Side-chain swaps in an antibody against a Methanomicrobiales metal-binding protein

The target is a metal-binding protein from Methanomicrobiales, or possibly one domain of it. Its sequence is: MHKEELISLHTMLTNVREYLQEQNPDADFTEYDALEITPSQTHRSKIEHKYAIFVLGNAIAKAMREVDNPSAARMADRMHELAERTLKEIEMEG

The binder is an antibody Fv that starts as: VH: QITLKESGPTLVKPTQTLTLTCTFSGFSIDTSGFSVSWIRQPPGKALEWLASIFQYLPNKYNPSLKSRLTVTKDTSKNQVVLTMTNMDPVDTATYYCARYAYKGFAYWGQGTLVTVSS VL: DIQMTQSPSSLSTSVGDRVTITCRASQDINKDLAWYQQKPGKAPKLLIYDASKLQSGVASRFSGSGSGTDFTFTISSLQPEDVATYFCQQYYSPPYTFGQGTKLEIK

The two are predicted to dock like this:
Amino acid sequence: MHKEELISLHTMLTNVREYLQEQNPDADFTEYDALEITPSQTHRSKIEHKYAIFVLGNAIAKAMREVDNPSAARMADRMHELAERTLKEIEMEG
Amino acid sequence: QITLKESGPTLVKPTQTLTLTCTFSGFSIDTSGFSVSWIRQPPGKALEWLASIFQYLPNKYNPSLKSRLTVTKDTSKNQVVLTMTNMDPVDTATYYCARYAYKGFAYWGQGTLVTVSS
Amino acid sequence: DIQMTQSPSSLSTSVGDRVTITCRASQDINKDLAWYQQKPGKAPKLLIYDASKLQSGVASRFSGSGSGTDFTFTISSLQPEDVATYFCQQYYSPPYTFGQGTKLEIK
Repeated sequence: MHKEELISLHTMLTNVREYLQEQNPDADFTEYDALEITPSQTHRSKIEHKYAIFVLGNAIAKAMREVDNPSAARMADRMHELAERTLKEIEMEG
Repeated sequence: QITLKESGPTLVKPTQTLTLTCTFSGFSIDTSGFSVSWIRQPPGKALEWLASIFQYLPNKYNPSLKSRLTVTKDTSKNQVVLTMTNMDPVDTATYYCARYAYKGFAYWGQGTLVTVSS
Repeated sequence: DIQMTQSPSSLSTSVGDRVTITCRASQDINKDLAWYQQKPGKAPKLLIYDASKLQSGVASRFSGSGSGTDFTFTISSLQPEDVATYFCQQYYSPPYTFGQGTKLEIK
């Protein structure tokens, strides 16, 4: 996936995050927020955006759990695993 | 309620190493969503970002000070530690620990003034 | 490093007046700009993030606008409790950098 496509996906996920947070103000996005990585930071590497996407994806899936619980739980686990793999790549660059 | 508190010496002699501790209450640094930054402010001057430490990402350091800075965490004490070597009078400042929230530093400690003089 | 330049360095005006402070980045930072208020002896308080979005619990008389390199912070009607120093800060790229501040006083 090209960097521009990753940034577009990252942006779309933040829009989903905002919608979910309006519906449930208690939804927890603190792990994503603490990364200090946003879609507007277009200078950041492809791998940094990818890591942020998986962390945000995990948080989105957890917030959706109430509506479609089995699918959201599986998606949250998958996003967490992908985030861990991506973090190892970041550590190698770092 | 999440709070941060800086502690350490208020007076340091030139060439000495400064060690400051940021202690958290209401939040465990061994949980998801952890990141903390050290930021200083010389009297009457602009804030200067020093470093950030994260749960899993590599630490980030201000390049102009990187050779002098180390940030570590001690999860058993719920603390973050800043070490800054070879202190000089120009390093006199109020030192803050701050937590980055969504797009800004929303949580700050009270700050601790460190004076560097002989 | 991205330099942040504020104007003016100080400002004295009357209660009820509109206050405008500008911040210029040395390069394009998109909307990755925050505004802080700092009172003497206190830590900064986050007012505005994403150039224009109001932090929770912040009075609506505070606002921000801009993108790219030129940003504006506005107090629509100055109140006595707004006497402070105001800073912009970019979070586009480390090192994160702050403006030198604008000291706001009441005549």

The site combines helical residues, including R17, E18, T30 through L35, E48 and Y51, with a loop running from E36 to R44. Target residues have no prefix, while H: and L: mark the binder's heavy and light chains, each numbered sequentially. Every structure and binding change here is computed, and none has been checked by experiment. Each design is compared with the parent sequence, the best one so far.

In which direction does L:D32L shift affinity for the target?

Prediction: Downward; affinity likely drops. In CDR-L1, L:D32 hydrogen-bonds to S40 of the target loop. Leucine's side chain cannot make that bond, a plausible cause, though the variant yields no reliable model of the complex. The parent sequence stands.

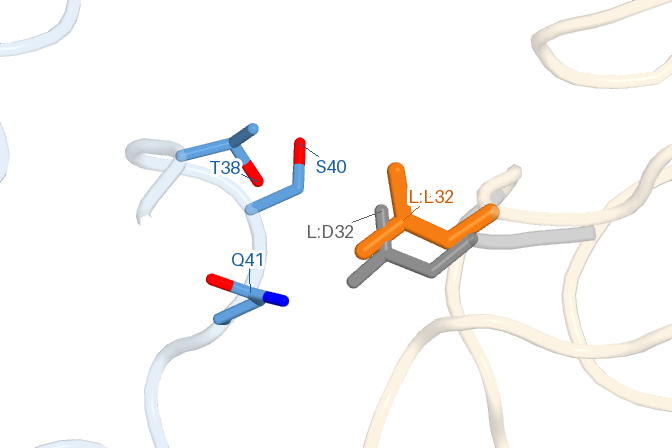
L:D32L, with the old side chain in gray, the new one in orange, and target T38, S40 and Q41 in blue. Each close-up shows one of several predicted models, with close polar atoms joined by dashes; the discussion ignores those that don't recur across predictions.

Is H:K103T expected to enhance or reduce affinity?

Prediction: Expected to reduce it greatly. H:K103 in CDR-H3 rests against T38. Short, branched threonine may be unable to reach that far, but the variant's placement is uncertain. Lysine stays.

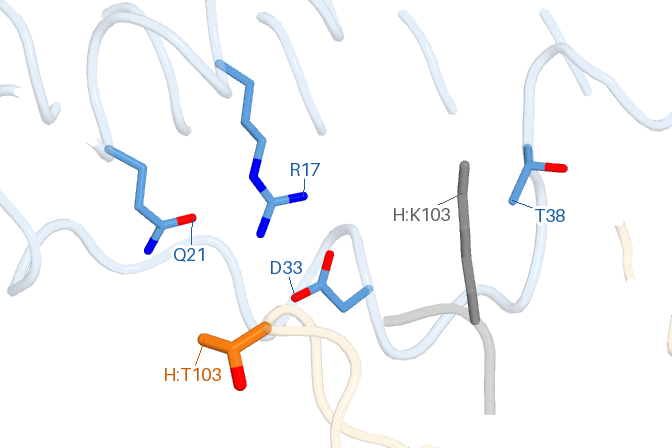
H:K103T overlaid on the parent's pose, with target R17, Q21, D33 and T38.

Suppose H:F54W is introduced. What happens to binding?

Prediction: It probably weakens sharply. The ring of H:F54 in CDR-H2 lies against E36. No dependable pose emerges with tryptophan, whose larger ring system may not fit here. The swap is dropped.

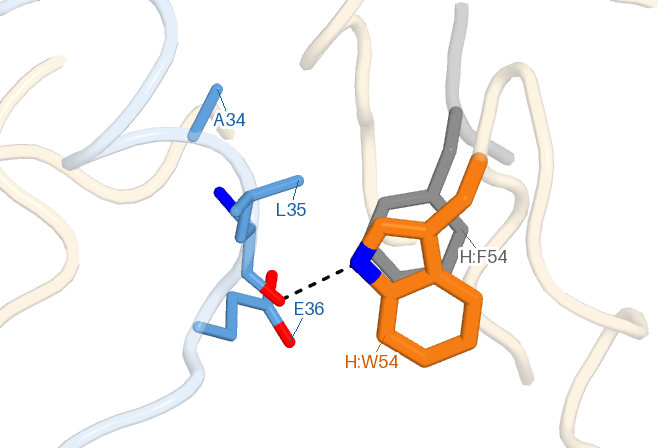
H:F54W beside target A34, L35 and E36.

How does H:S35D rate as a change to binding?

Prediction: Very harmful, most likely. H:S35 in CDR-H1 sits against A34 and hydrogen-bonds to its backbone. The variant cannot be placed with confidence. Aspartate lacks serine's hydroxyl donor and brings negative charge near E36, and either could be costly. Serine is retained.

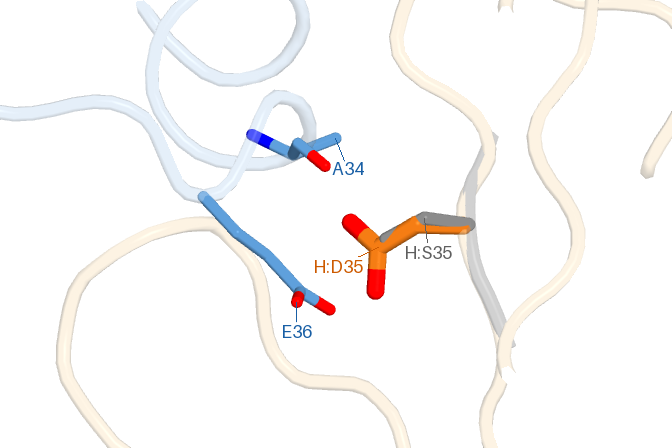
H:S35D superimposed on the parent's pose, with target A34 and E36.

Does H:L57W + H:K103R raise, lower or preserve binding?

Prediction: It likely raises it. In CDR-H2, H:W57 keeps leucine's contacts with L35, Y51 and I90 and adds a hydrogen bond to the L35 backbone. Tryptophan suits such a patch, offering a broad nonpolar face and an NH donor. H:R103 leans on T38 as lysine does.

Elsewhere, H:S32 gains a hydrogen bond to E31 and L:D32 to T38, while L:D50 comes near the similarly charged E18. Neither swap is tested alone, so the credit cannot be divided. Both enter the parent sequence.

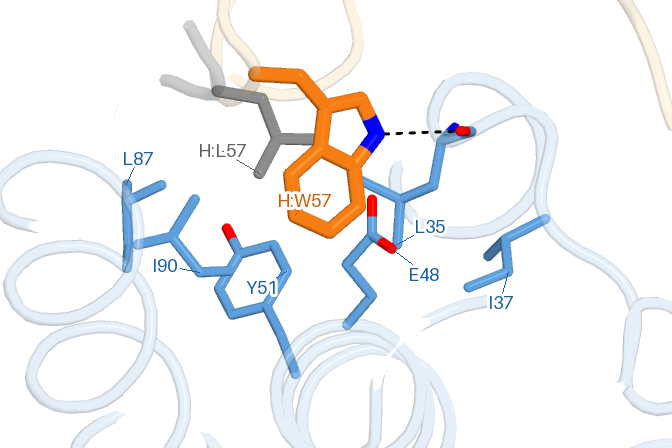
H:L57W among target L35, I37, E48, Y51, L87 and I90.

Which binds more tightly, the L:N30S variant or the parent sequence?

Prediction: Neither; they look equivalent. L:N30 in CDR-L1 touches S40 and hydrogen-bonds to its backbone. Serine only grazes S40, and L:Y92 loses its bond to T42, suggesting that these contacts are dispensable here. Asparagine stays.

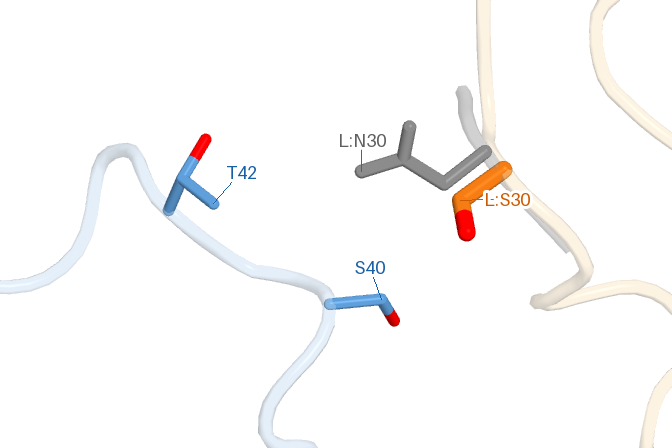
L:N30S near target S40 and T42.

Which way does H:F34M move affinity?

Prediction: Downward, probably steeply. H:F34 in CDR-H1 only brushes A34, so direct contact does not explain the loss, and the variant has no trustworthy pose. The ring may support the shape of its own loop. Phenylalanine is kept.

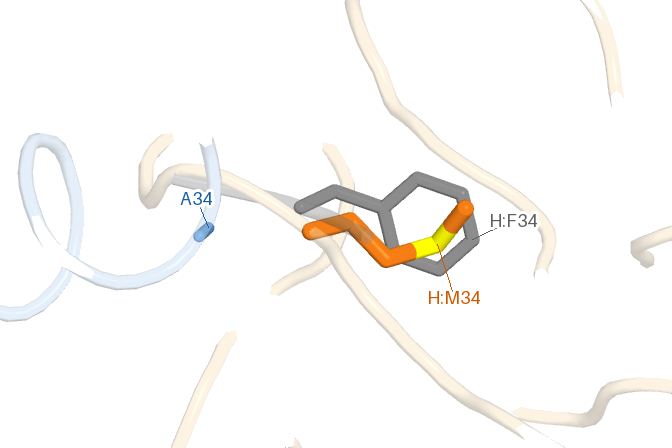
H:F34M next to target A34.

Should L:D32L enhance or reduce affinity in the current parent sequence?

Prediction: Expected to reduce it severely. L:D32 now hydrogen-bonds to T38 as well as S40, and leucine again leaves the complex poorly defined. Having more polar contact to lose may explain the larger penalty. Aspartate remains.

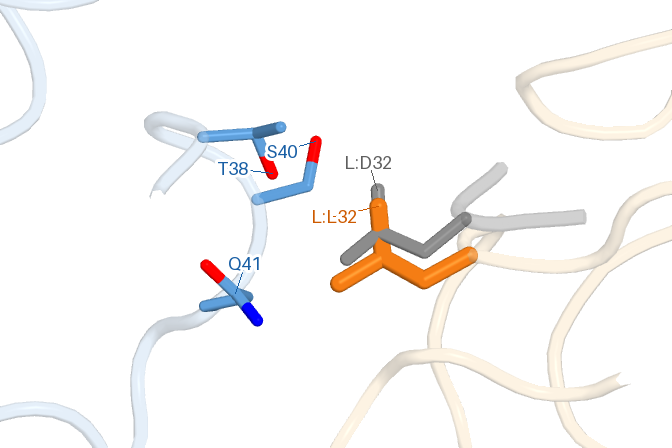
L:D32L facing target T38, S40 and Q41.

What happens to binding if L:P94Y is introduced?

Prediction: It likely improves. L:P94 in CDR-L3 makes no lasting contact with the target, whereas tyrosine reaches E36 with a hydrogen bond. A neutral hydroxyl is a good partner for a carboxylate, and the gain appears to outweigh the lost bond between H:S32 and E31. The swap is carried forward.

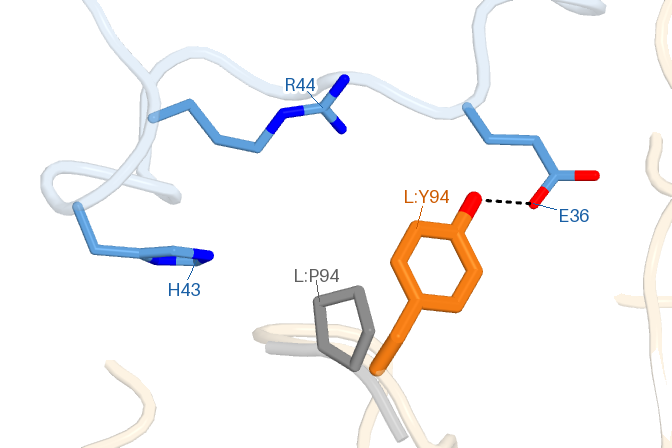
L:P94Y with target E36, H43 and R44.

How does L:D32H + L:D50N rate for binding?

Prediction: Harmful, most likely. L:H32 keeps the bonds to T38 and S40 and presses against S40 and Q41. In CDR-L2, L:N50 removes the like charge near E18 but forms no stable contact. L:Y92 gains a backbone hydrogen bond to Q41.

However, H:Y102 loses its bond and packing with E18, and H:R103 leaves T38. The local gains may come at the expense of CDR-H3, though neither swap can be singled out. The pair is set aside.

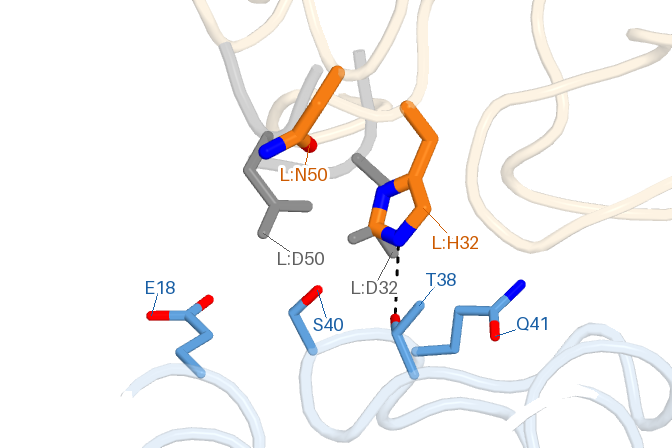
L:D32H + L:D50N with target E18, T38, S40 and Q41.

Is binding raised, lowered or preserved by H:Y102W + L:Y94R?

Prediction: Probably lowered. In CDR-H3, H:W102 extends tyrosine's packing on R17, E18 and D33 to T14 and Y32, but trades the E18 hydrogen bond for a backbone bond to D33. L:R94 replaces the hydrogen bond to E36 with a salt bridge, yet sits close to positive R44. Repulsion, the lost E18 bond or both could be responsible. Both tyrosines stay.

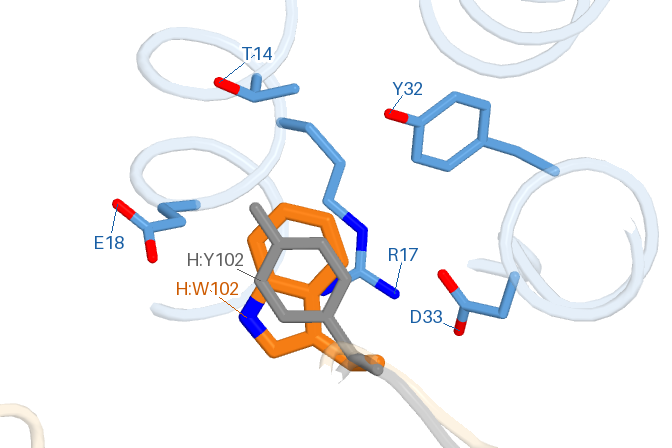
H:Y102W against target T14, R17, E18, Y32 and D33.

Which holds the target more tightly, H:W57Y + L:Y92H or the parent sequence?

Prediction: The parent sequence likely does. H:Y57 keeps Y51 and I90, touches I37 and bonds to E48, but gives up tryptophan's packing and backbone bond at L35. In CDR-L3, L:H92 still lies against Q41 and H43 and bonds to the S40 backbone, but loses tyrosine's bonds to T42 and H43. L:Y91 also parts from T38.

New packing of H:F54 on L35 and H:P58 on I90, plus a salt bridge from H:K60 to E48, apparently fails to compensate. Neither swap is adopted.

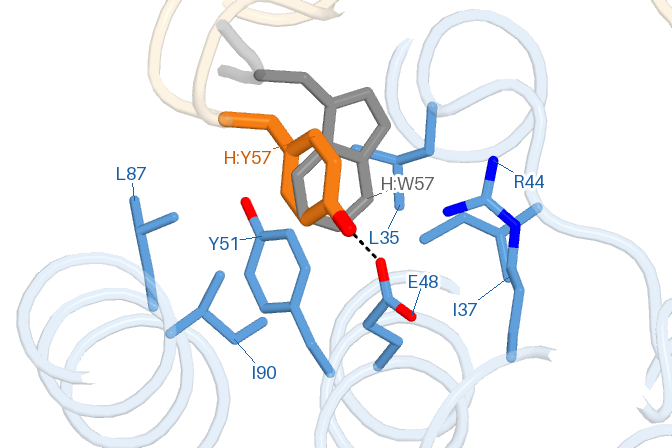
H:W57Y amid target L35, I37, R44, E48, Y51, L87 and I90.

In which direction does H:Y102S shift affinity?

Prediction: Downward; affinity likely falls. Tyrosine spans R17, E18 and D33 and hydrogen-bonds to E18, while serine scarcely reaches D33. H:R103 also ends up near positive R17, and L:Y91 loses T38. This helical surface seems to favor the ring and its hydroxyl, so tyrosine remains.

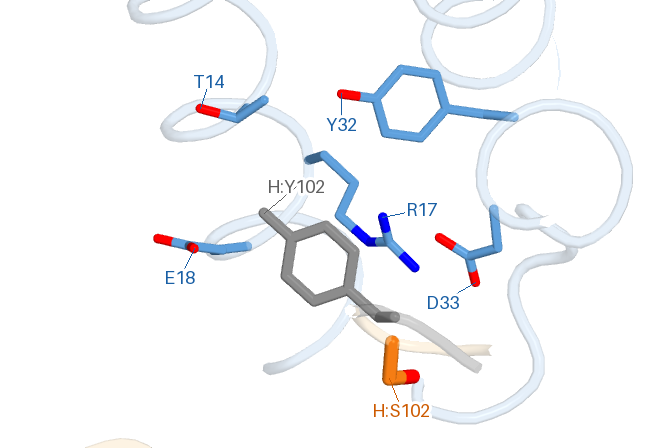
H:Y102S with target T14, R17, E18, Y32 and D33.

Is H:F54Q expected to be affinity-enhancing or affinity-reducing?

Prediction: Expected to be neither. Glutamine exchanges ring packing on E36 for a hydrogen bond to it, while H:W57 loses touch with I90. The changes appear to balance, and the parent sequence keeps phenylalanine.

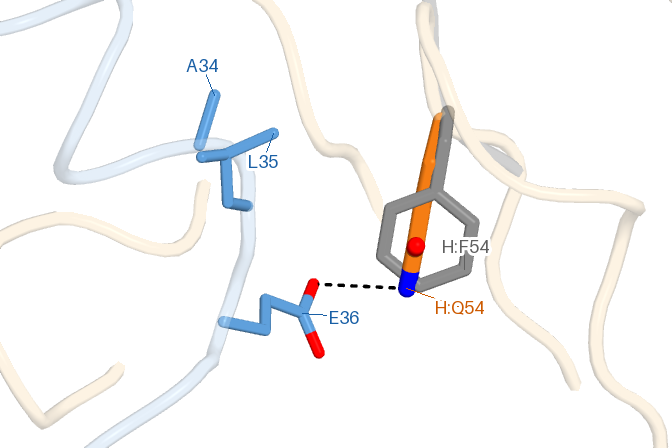
H:F54Q beside target A34, L35 and E36.

Suppose the binder receives H:Y100F. How does binding respond?

Prediction: It likely improves. Either ring at this CDR-H3 position rests on E36, so the contacts do not explain the gain. One possibility is that phenylalanine avoids burying a hydroxyl that has no good partner. The swap joins the parent sequence.

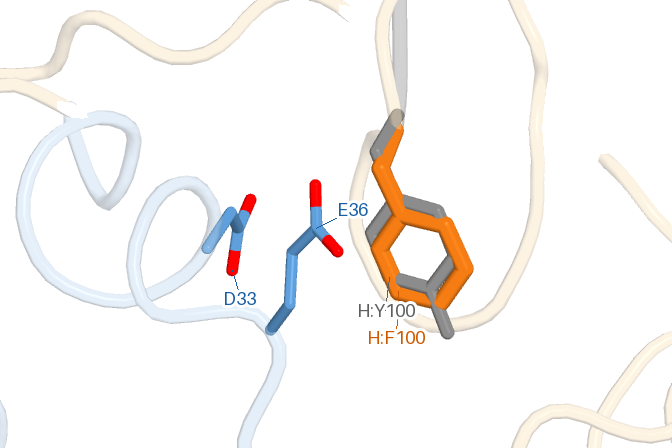
H:Y100F near target D33 and E36.

How does H:R103T rate as a modification to binding?

Prediction: Harmful, most likely. Arginine lies against T38, whereas threonine finds no consistent contact. H:W57 trades E48 for I37, and L:Y92 gains a bond to the H43 backbone. As with H:K103T, lost reach is a reasonable explanation. Arginine is retained.

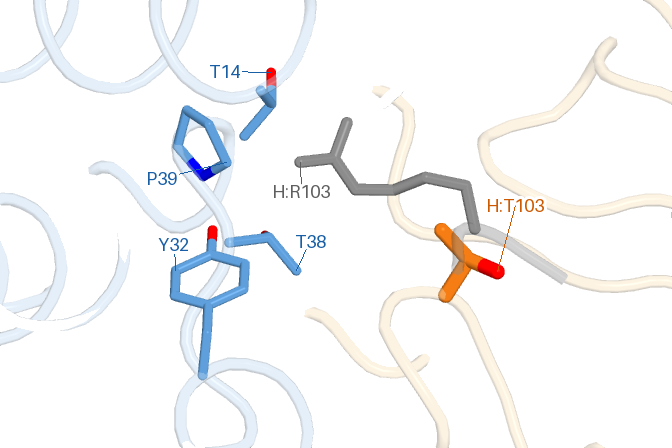
H:R103T with target T14, Y32, T38 and P39.

The best design overall carries H:L57W + H:Y100F + H:K103R + L:P94Y. It is predicted to bind far better than the start, with a confidently modelled interface. Its sequence is: VH: QITLKESGPTLVKPTQTLTLTCTFSGFSIDTSGFSVSWIRQPPGKALEWLASIFQYWPNKYNPSLKSRLTVTKDTSKNQVVLTMTNMDPVDTATYYCARFAYRGFAYWGQGTLVTVSS VL: DIQMTQSPSSLSTSVGDRVTITCRASQDINKDLAWYQQKPGKAPKLLIYDASKLQSGVASRFSGSGSGTDFTFTISSLQPEDVATYFCQQYYSYPYTFGQGTKLEIK

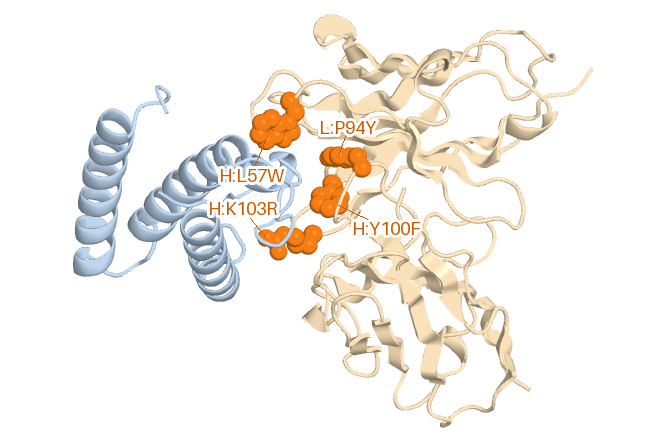
The whole final complex, with the target pale blue, the binder pale orange, and side chains that differ from the start as orange spheres.

For this target, the predictions favor surrounding E36 with neutral partners: hydroxyl donors at L:Y94 and L:Y96, and rings at H:F100 and H:F54, where the latter also tolerates glutamine. Along the rest of the loop, they favor L:D32 bonding to T38 and S40, a long side chain such as H:R103 reaching T38, and L:Y91 and L:Y92 contacting the stretch from T38 to H43. On the helices, they favor small, polar H:S35 at A34, tryptophan at H:57 against L35 and Y51 (introduced together with H:R103), and H:Y102 at E18, which also forms a salt bridge with L:K53.

The predictions argue against leucine at L:32, aspartate at H:35, tryptophan at H:54, short side chains at H:102 or H:103, and, more tentatively, positive charge near R44. They also favor keeping H:F34, despite its slight contact with the target.